The target is the chromophore lyase CpcS/CpeS from an unclassified *Gloeocapsa*, possibly one domain of the full protein.

Target sequence: MEIQEFLDLSVGNWFCQRTTYLLNPEKAENSKSEMTITPLDSAHPDSVRLRQEHHLDTNQTLVGIKSAWNNSVDWGKPKIEGSSLLVVVPDQQHPHTGKLLQSTNLKDQPSLLGNYLIGKDDALTLTVTTPEMTISERIWFPSANFRLRTSFIEAKAGWIKTSFYSEIRKMSPS

Starting binder, a nanobody, with both chains numbered sequentially as shown: EVQLVESGGGLVQAGGSLRLSCVASGILVEDEILAWYRQPPGNERDWVATIYRETIKYADSVKGRFTVSRDNAKNTLYLQMNSLEPEDTATYYCWDMDFLIWGQGTLVTVSS

A model of the two together, with the target as the first chain:
Amino acid sequence: MEIQEFLDLSVGNWFCQRTTYLLNPEKAENSKSEMTITPLDSAHPDSVRLRQEHHLDTNQTLVGIKSAWNNSVDWGKPKIEGSSLLVVVPDQQHPHTGKLLQSTNLKDQPSLLGNYLIGKDDALTLTVTTPEMTISERIWFPSANFRLRTSFIEAKAGWIKTSFYSEIRKMSPS
Amino acid sequence: EVQLVESGGGLVQAGGSLRLSCVASGILVEDEILAWYRQPPGNERDWVATIYRETIKYADSVKGRFTVSRDNAKNTLYLQMNSLEPEDTATYYCWDMDFLIWGQGTLVTVSS
Repeated sequence: MEIQEFLDLSVGNWFCQRTTYLLNPEKAENSKSEMTITPLDSAHPDSVRLRQEHHLDTNQTLVGIKSAWNNSVDWGKPKIEGSSLLVVVPDQQHPHTGKLLQSTNLKDQPSLLGNYLIGKDDALTLTVTTPEMTISERIWFPSANFRLRTSFIEAKAGWIKTSFYSEIRKMSPS
Repeated sequence: EVQLVESGGGLVQAGGSLRLSCVASGILVEDEILAWYRQPPGNERDWVATIYRETIKYADSVKGRFTVSRDNAKNTLYLQMNSLEPEDTATYYCWDMDFLIWGQGTLVTVSS
């Protein structure tokens, strides 16, 4: 599977369940959310800005997604929402790998530069390393309407946060 | 929208004390993994302390001198800094691990 096809499968409306484990201290939490993923083409102002900010030269179409989520379905919890941009720049010689750019789309926040890899098992691995932390995320589709995601974040003093997401595509009413 | 705003920085003599504040919006400080970092002039950002629920961890360089606390009603994270040394001079930032959001920073200058 190539990255464009992977991103196309991601587009849609999702019901998400997340289990988070903190390894130091050891705690587990569960949460629910709804997420909308929309395509972000190479001409979009946000795509252009991220490419320029990171000085990435490309002769290829820049492709990406915008994810917007809220936890209104997580009854009894305070209302929280967020969004992010993910843009990829495939390697010309090895198109199953490339660069990724990630932004919270908030003023005065740094964007993140990382790498992506789609393995032979059609799973997408995202890796970001900064002086403060390392983020590794793995995403795959057991079926077109069922998306699984694992996230691993390691920060200073051995703070380790792992999350597992089970994401079910929301369908139109029958 | 998630936002973190630090305040309380300033000039203080060595041996003195300051309390920094980080006011959060769009999140609840009681639910987040929040940290203090500092950036000395001309240097990389250094970790100071992290808080989650009842668990707080400190960098060795500040243990016993700095205390992290929070006020859930005001949605505010605090850093109490005592026995300040010139080496504590830095811009201090709060950071949210889940949202990967930084505050704008507040400058602390410790004179000898």

Everything said here about structure, contacts or binding comes from computed predictions; none of it was measured in a laboratory.

The first round placed methionine in place of Phe99, in the binder's third CDR loop (CDR3). Phe99 lay against the target's Trp69 and Ile80. The variant's affinity was predicted to stay about level with that of the starting design, which therefore remained the current lead. Met99 kept the contact with Trp69 but lost the one with Ile80. One plausible reading is that methionine, also large and hydrophobic, replaced enough of the phenylalanine's surface.

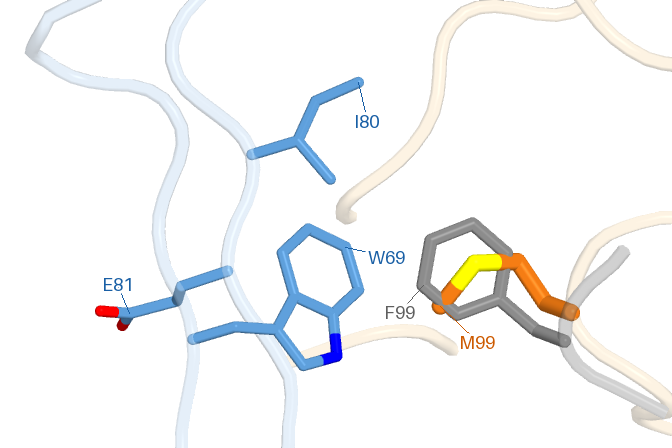
Methionine in place of Phe99, with target residues Trp69, Ile80 and Glu81; the old side chain is gray, the new one orange and the target blue. In every panel, a dashed line is a polar contact in that particular model; some don't hold up in repeat predictions, and the text doesn't count them.

Round two turned to CDR2, with arginine in place of Lys57. The lysine hydrogen-bonded to the target's Asn24 and also lay against Asn24 and Trp159. This substitution was expected to lower affinity for the target, so the lead did not change. Arg57 made only slight contact with Asn24, Ala157, Gly158 and Trp159, and the hydrogen bond was gone. Both side chains are positively charged, so charge alone does not seem to be what this position supplies; the lost hydrogen bond is a likelier cause.

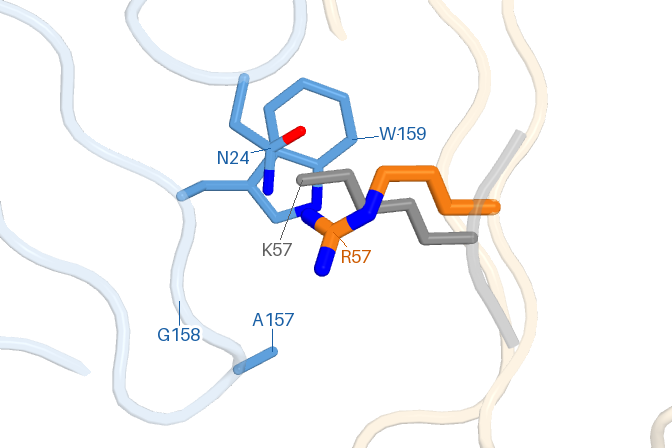
Arginine in place of Lys57, near target residues Asn24, Ala157, Gly158 and Trp159.

In round three, asparagine stood in place of Leu100 in CDR3. The leucine rested on two hydrophobic target residues, Met133 and Ile135. For the binder in complex with the target, this was predicted to be an affinity-neutral change, and the lead was kept. Asn100 still touched Met133 but no longer Ile135. Nearby, the binder's Trp95 gained a contact with Glu132 and its Met97 one with Lys161, which may have offset the smaller hydrophobic contact.

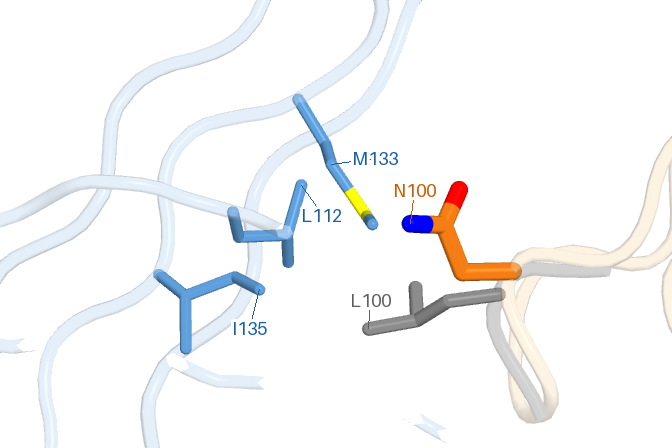
Asparagine in place of Leu100, with target residues Leu112, Met133 and Ile135.

Round four made two substitutions in CDR2 at once: alanine in place of Thr55 and glycine in place of Lys57. Thr55 touched the target's Pro25 and Trp159, while Lys57 held its hydrogen bond to Asn24. For this binder, the pair was predicted to hinder binding, and it was set aside. Ala55 kept only Trp159, Gly57 scarcely met Ala157, and the whole binder settled differently on the target. Trimming both side chains probably cost useful contacts, but the round cannot say which substitution mattered more.

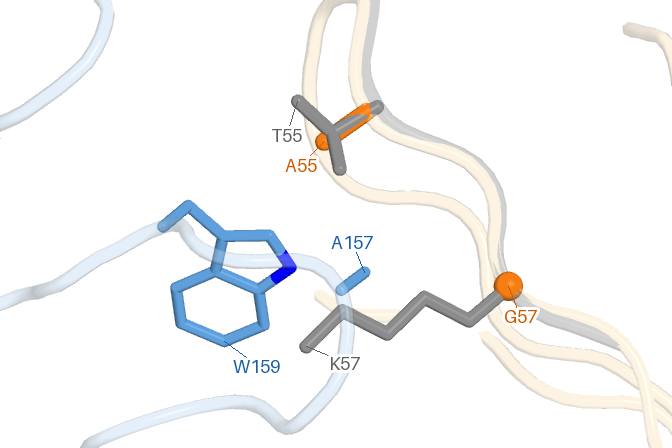
Alanine in place of Thr55 and glycine in place of Lys57, with the old binder laid onto the new pose, near target residues Ala157 and Trp159.

Round five put alanine in place of Met97, a CDR3 residue lying against the target's Ile153 and Ala155. The variant was predicted to behave as a compromised binder, so the lead stood. Ala97 touched Met133 instead, and the binder shifted on the target; elsewhere, Tyr52 lost its hydrogen bond to the target's Glu29. Alanine's short side chain probably could not cover the hydrophobic surface that methionine had reached.

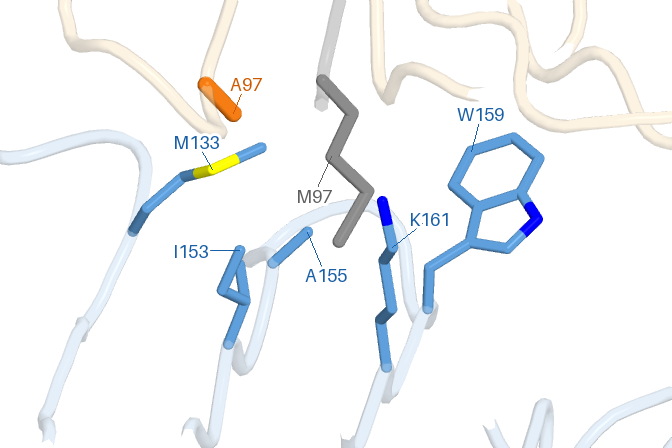
Alanine in place of Met97, with target residues Met133, Ile153, Ala155, Trp159 and Lys161.

Round six placed tyrosine in place of Glu54 in CDR2. The glutamate had no lasting contact with the target. The substitution was predicted to leave a weaker binder, and it was not carried forward. Tyr54 found no lasting contact either. Two contacts vanished elsewhere, between the binder's Glu1 and the target's Leu106 and between Thr55 and Pro25, but the contacts do not show why a change at position 54 would cause this.

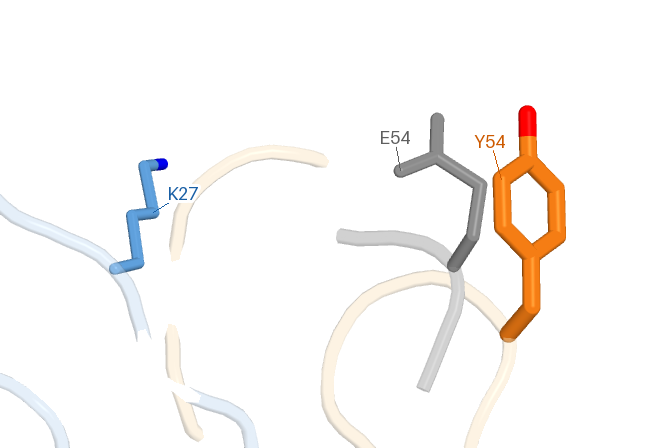
Tyrosine in place of Glu54, with target residue Lys27.

Round seven paired alanine in place of Ile33, in CDR1, with histidine in place of Tyr52, in CDR2. Ile33 lay against the target's Leu22 and Trp159. Tyr52 touched Leu22, Lys27 and Trp159 and hydrogen-bonded to Glu29. The double variant's affinity probably rose above the current lead's, and it became the new lead. The binder took up a shifted position in which Ala33 made only marginal contact, while His52 lay against Pro25 and Lys27 and its side chain hydrogen-bonded to the backbone of Glu26. That new polar contact may have contributed, but the two substitutions came together and neither can be credited alone.

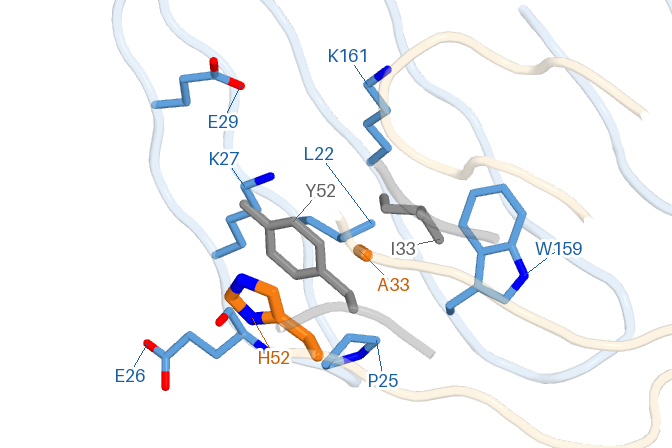
Alanine in place of Ile33 and histidine in place of Tyr52, near target residues Leu22, Pro25, Glu26, Lys27, Glu29, Trp159 and Lys161.

Round eight, built on that lead, returned to position 100 with lysine in place of Leu100. In the shifted arrangement the leucine lay against the target's Ile153. The substitution was expected to lower affinity for the target by a large margin, so the lead was unchanged. The model gave no reliable placement for this variant, leaving no new contacts to interpret. A charged side chain is a poor partner for isoleucine, which may be part of the reason.

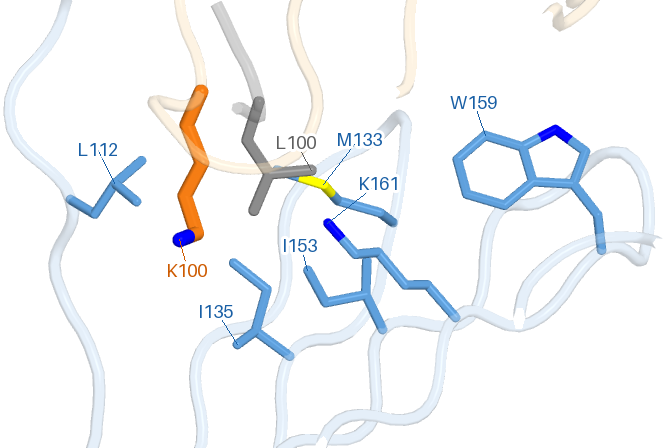
Lysine in place of Leu100, with target residues Leu112, Met133, Ile135, Ile153, Trp159 and Lys161.

Round nine tried phenylalanine in place of Met97. In the lead, this methionine touched the target's Leu22, Pro25 and Trp159, and its backbone hydrogen-bonded to Lys161. For the binder in complex with the target, this was predicted to be an affinity-enhancing change, and it was carried forward as the new lead. Phe97 kept all of those contacts, backbone hydrogen bond included, so the contact list does not itself explain the gain. An aromatic ring beside Pro25 and Trp159 may simply suit the site better than methionine's flexible chain.

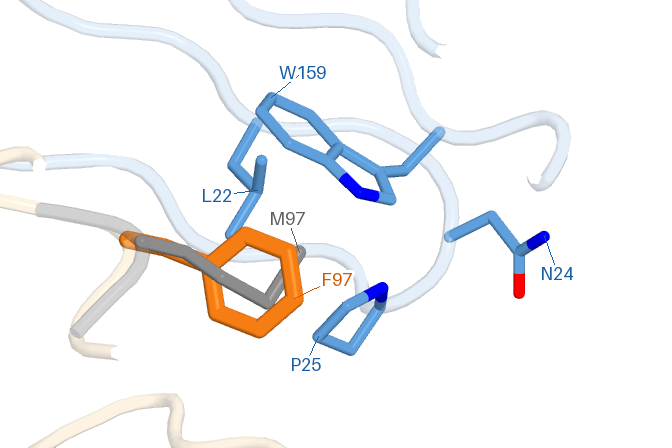
Phenylalanine in place of Met97, with target residues Leu22, Asn24, Pro25 and Trp159.

Round ten stayed at the same position, with valine in place of Phe97, the residue now touching Leu22, Pro25 and Trp159. For this binder, the substitution was predicted to hinder binding severely, and the phenylalanine stayed. No trustworthy pose emerged, so the new contacts are unknown. Valine is hydrophobic too, but much smaller, and it probably left part of this surface uncovered.

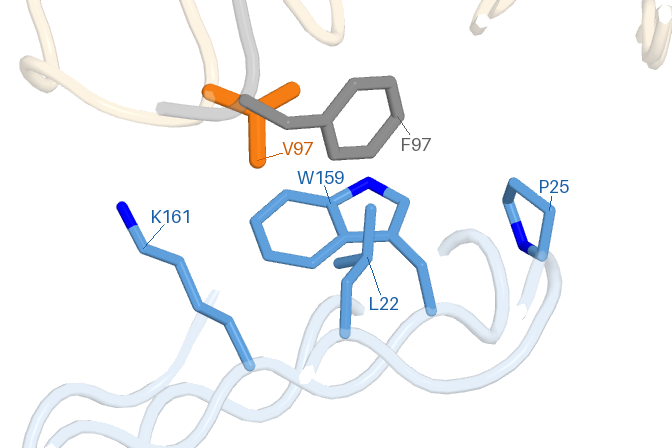
Valine in place of Phe97, with target residues Leu22, Pro25, Trp159 and Lys161.

Round eleven combined tyrosine in place of Glu32, in CDR1, with asparagine in place of Lys57, in CDR2. Glu32 formed a salt bridge with the target's Lys27, and Lys57 hydrogen-bonded to Asn24. The variant was predicted to behave as a compromised binder, and the lead was retained. Tyr32 only grazed Lys27, and Asn57 had no lasting contact. Losing a salt bridge and a hydrogen bond together offers a reasonable explanation, though their separate costs remain unknown.

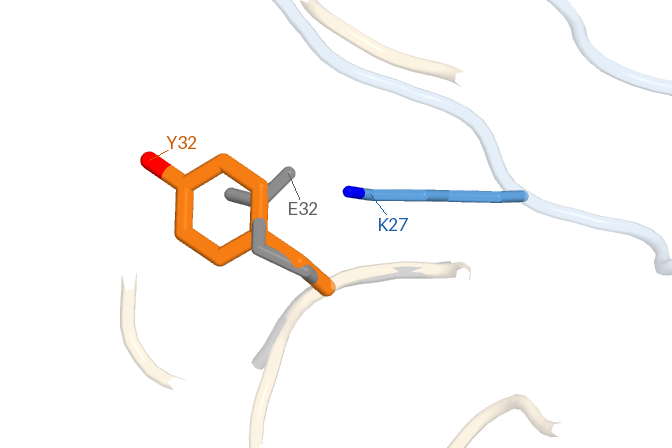
Tyrosine in place of Glu32, with target residue Lys27.

Round twelve placed tyrosine in place of Leu100, which still lay against the target's Ile153. The substitution was predicted to leave a much weaker binder, so leucine was kept. Tyr100 actually touched both Ile135 and Ile153, but contacts changed elsewhere: the binder's Arg45 lost its salt bridge with Glu132, and Glu44 its contact with Pro131. Tyrosine's extra bulk may have been accommodated only at the expense of those framework contacts.

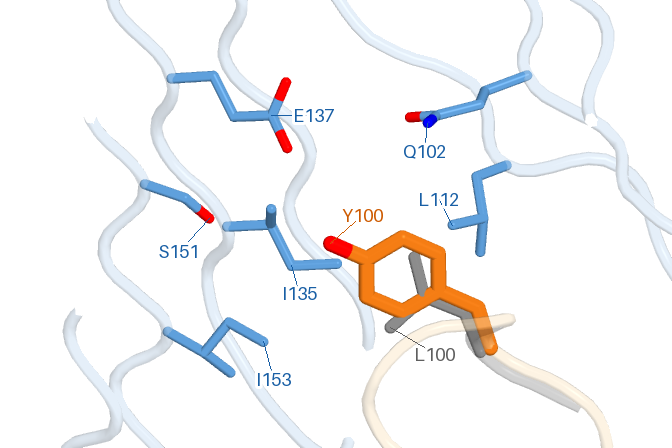
Tyrosine in place of Leu100, with the old binder laid onto the new pose, near target residues Gln102, Leu112, Ile135, Glu137, Ser151 and Ile153.

Round thirteen put methionine in place of Gly26, at the start of CDR1, where the glycine came only marginally near the target's Ile80. The variant's affinity probably sank far below the current lead's, and the glycine stayed. Met26 made no lasting contact, yet the binder shifted, and Tyr37 lost its hydrogen bond to the target's Trp159. Adding a long side chain where there had been none may have disturbed the binder's own loop.

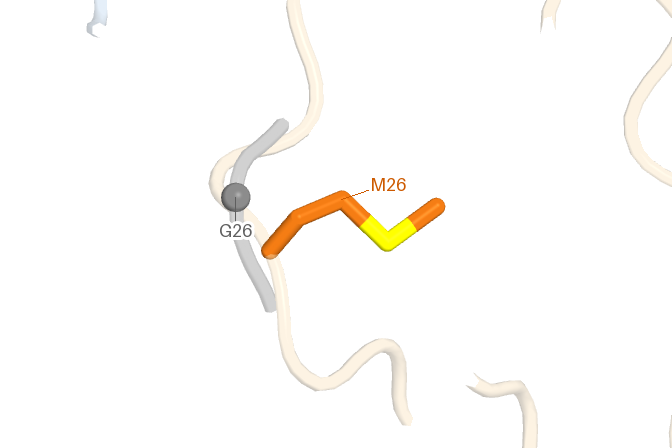
Methionine in place of Gly26, with no target residue close enough to be drawn.

Round fourteen tested methionine in place of His52. The histidine lay against the target's Pro25 and Lys27, and its side chain hydrogen-bonded to the backbone of Glu26. This substitution was expected to lower affinity for the target, so histidine was retained. Met52 still touched Pro25 and Lys27, but the hydrogen bond was gone. Methionine's side chain is a poor substitute for histidine's in hydrogen bonding, which probably accounts for the loss.

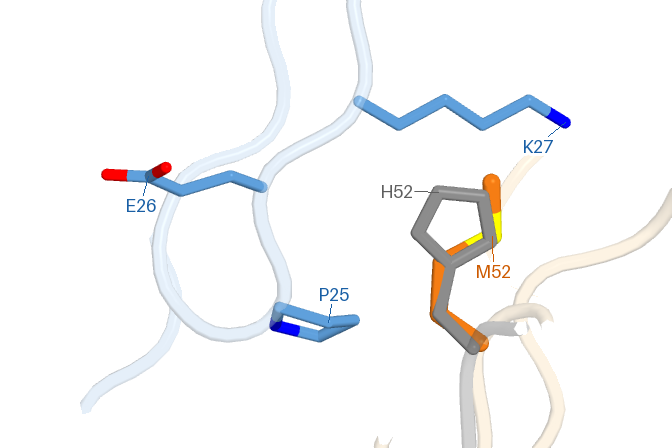
Methionine in place of His52, near target residues Pro25, Glu26 and Lys27.

Round fifteen tried tryptophan in place of Phe97, which still held Leu22, Pro25 and Trp159, with its backbone hydrogen-bonded to Lys161. For the binder in complex with the target, this was predicted to be a strongly affinity-reducing change, and phenylalanine was kept. Again the model could not settle on a dependable pose. Tryptophan is aromatic but larger, so the space here may be too tight for it.

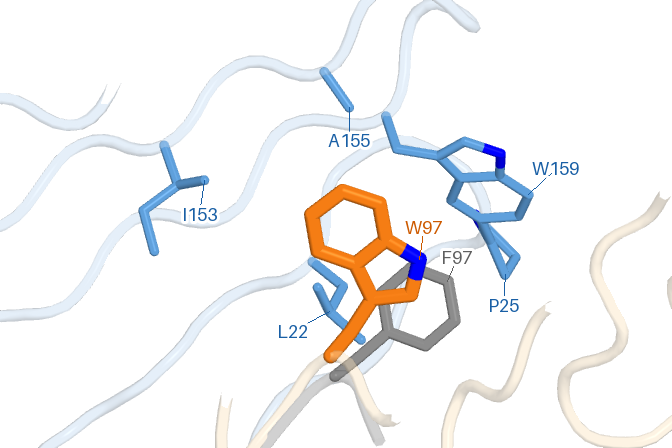
Tryptophan in place of Phe97, with target residues Leu22, Pro25, Ile153, Ala155 and Trp159.

Round sixteen placed tyrosine in place of Ile101, near the end of CDR3, where the isoleucine touched the target's Leu106 and Gln109. For this binder, the substitution was predicted to help binding, and it became the new lead. Tyr101 kept both contacts, and its side chain added a hydrogen bond to the backbone of Lys107. The binder's Asp31 lost its backbone hydrogen bond to Lys27, but the new bond, gained without giving up the hydrophobic contact, probably outweighed that.

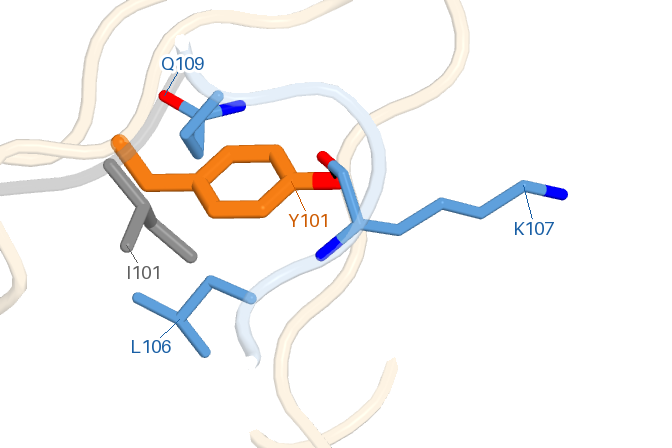
Tyrosine in place of Ile101, with target residues Leu106, Lys107 and Gln109.

The best design overall was this last lead, carrying Ala33, His52, Phe97 and Tyr101. It was predicted to bind far better than the starting nanobody, through a confidently modelled interface.

Final binder sequence: EVQLVESGGGLVQAGGSLRLSCVASGILVEDEALAWYRQPPGNERDWVATIHRETIKYADSVKGRFTVSRDNAKNTLYLQMNSLEPEDTATYYCWDFDFLYWGQGTLVTVSS

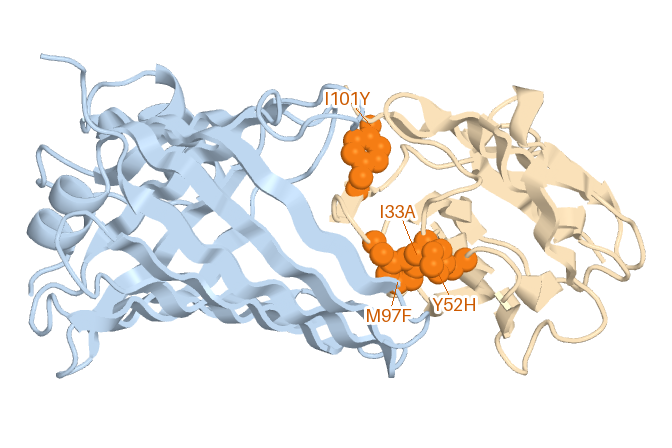
The whole final complex, with the target in pale blue, the binder in pale orange and the side chains that differ from the start as orange spheres.

Taken together, the predictions favor a binder that fills the hydrophobic patch around Leu22, Pro25 and Trp159 while meeting the polar groups around it. Position 97 carries much of this: phenylalanine was favored over methionine, while valine and tryptophan fared far worse, and alanine had already looked poor in the earlier pose. Large, but not the largest, is the guide.

Position 52 favors a side chain that can hydrogen-bond to the backbone of Glu26, as histidine does. Position 57 favors lysine for its bond to Asn24; arginine alone was worse, and glycine and asparagine appeared only in poorer pairs. Glu32 is worth keeping opposite Lys27, though its only test was one of those pairs. At position 101, tyrosine combines hydrophobic contact with a hydrogen bond to the backbone of Lys107.

Position 100 favors leucine in the final pose, where lysine and tyrosine were both much worse; asparagine was tolerated only in the earlier one. Position 99 accepted either phenylalanine or methionine, again in the earlier pose. The things to avoid are a long side chain at Gly26, tyrosine at position 54, and any exchange that matches charge or hydrophobicity but gives up a specific hydrogen bond.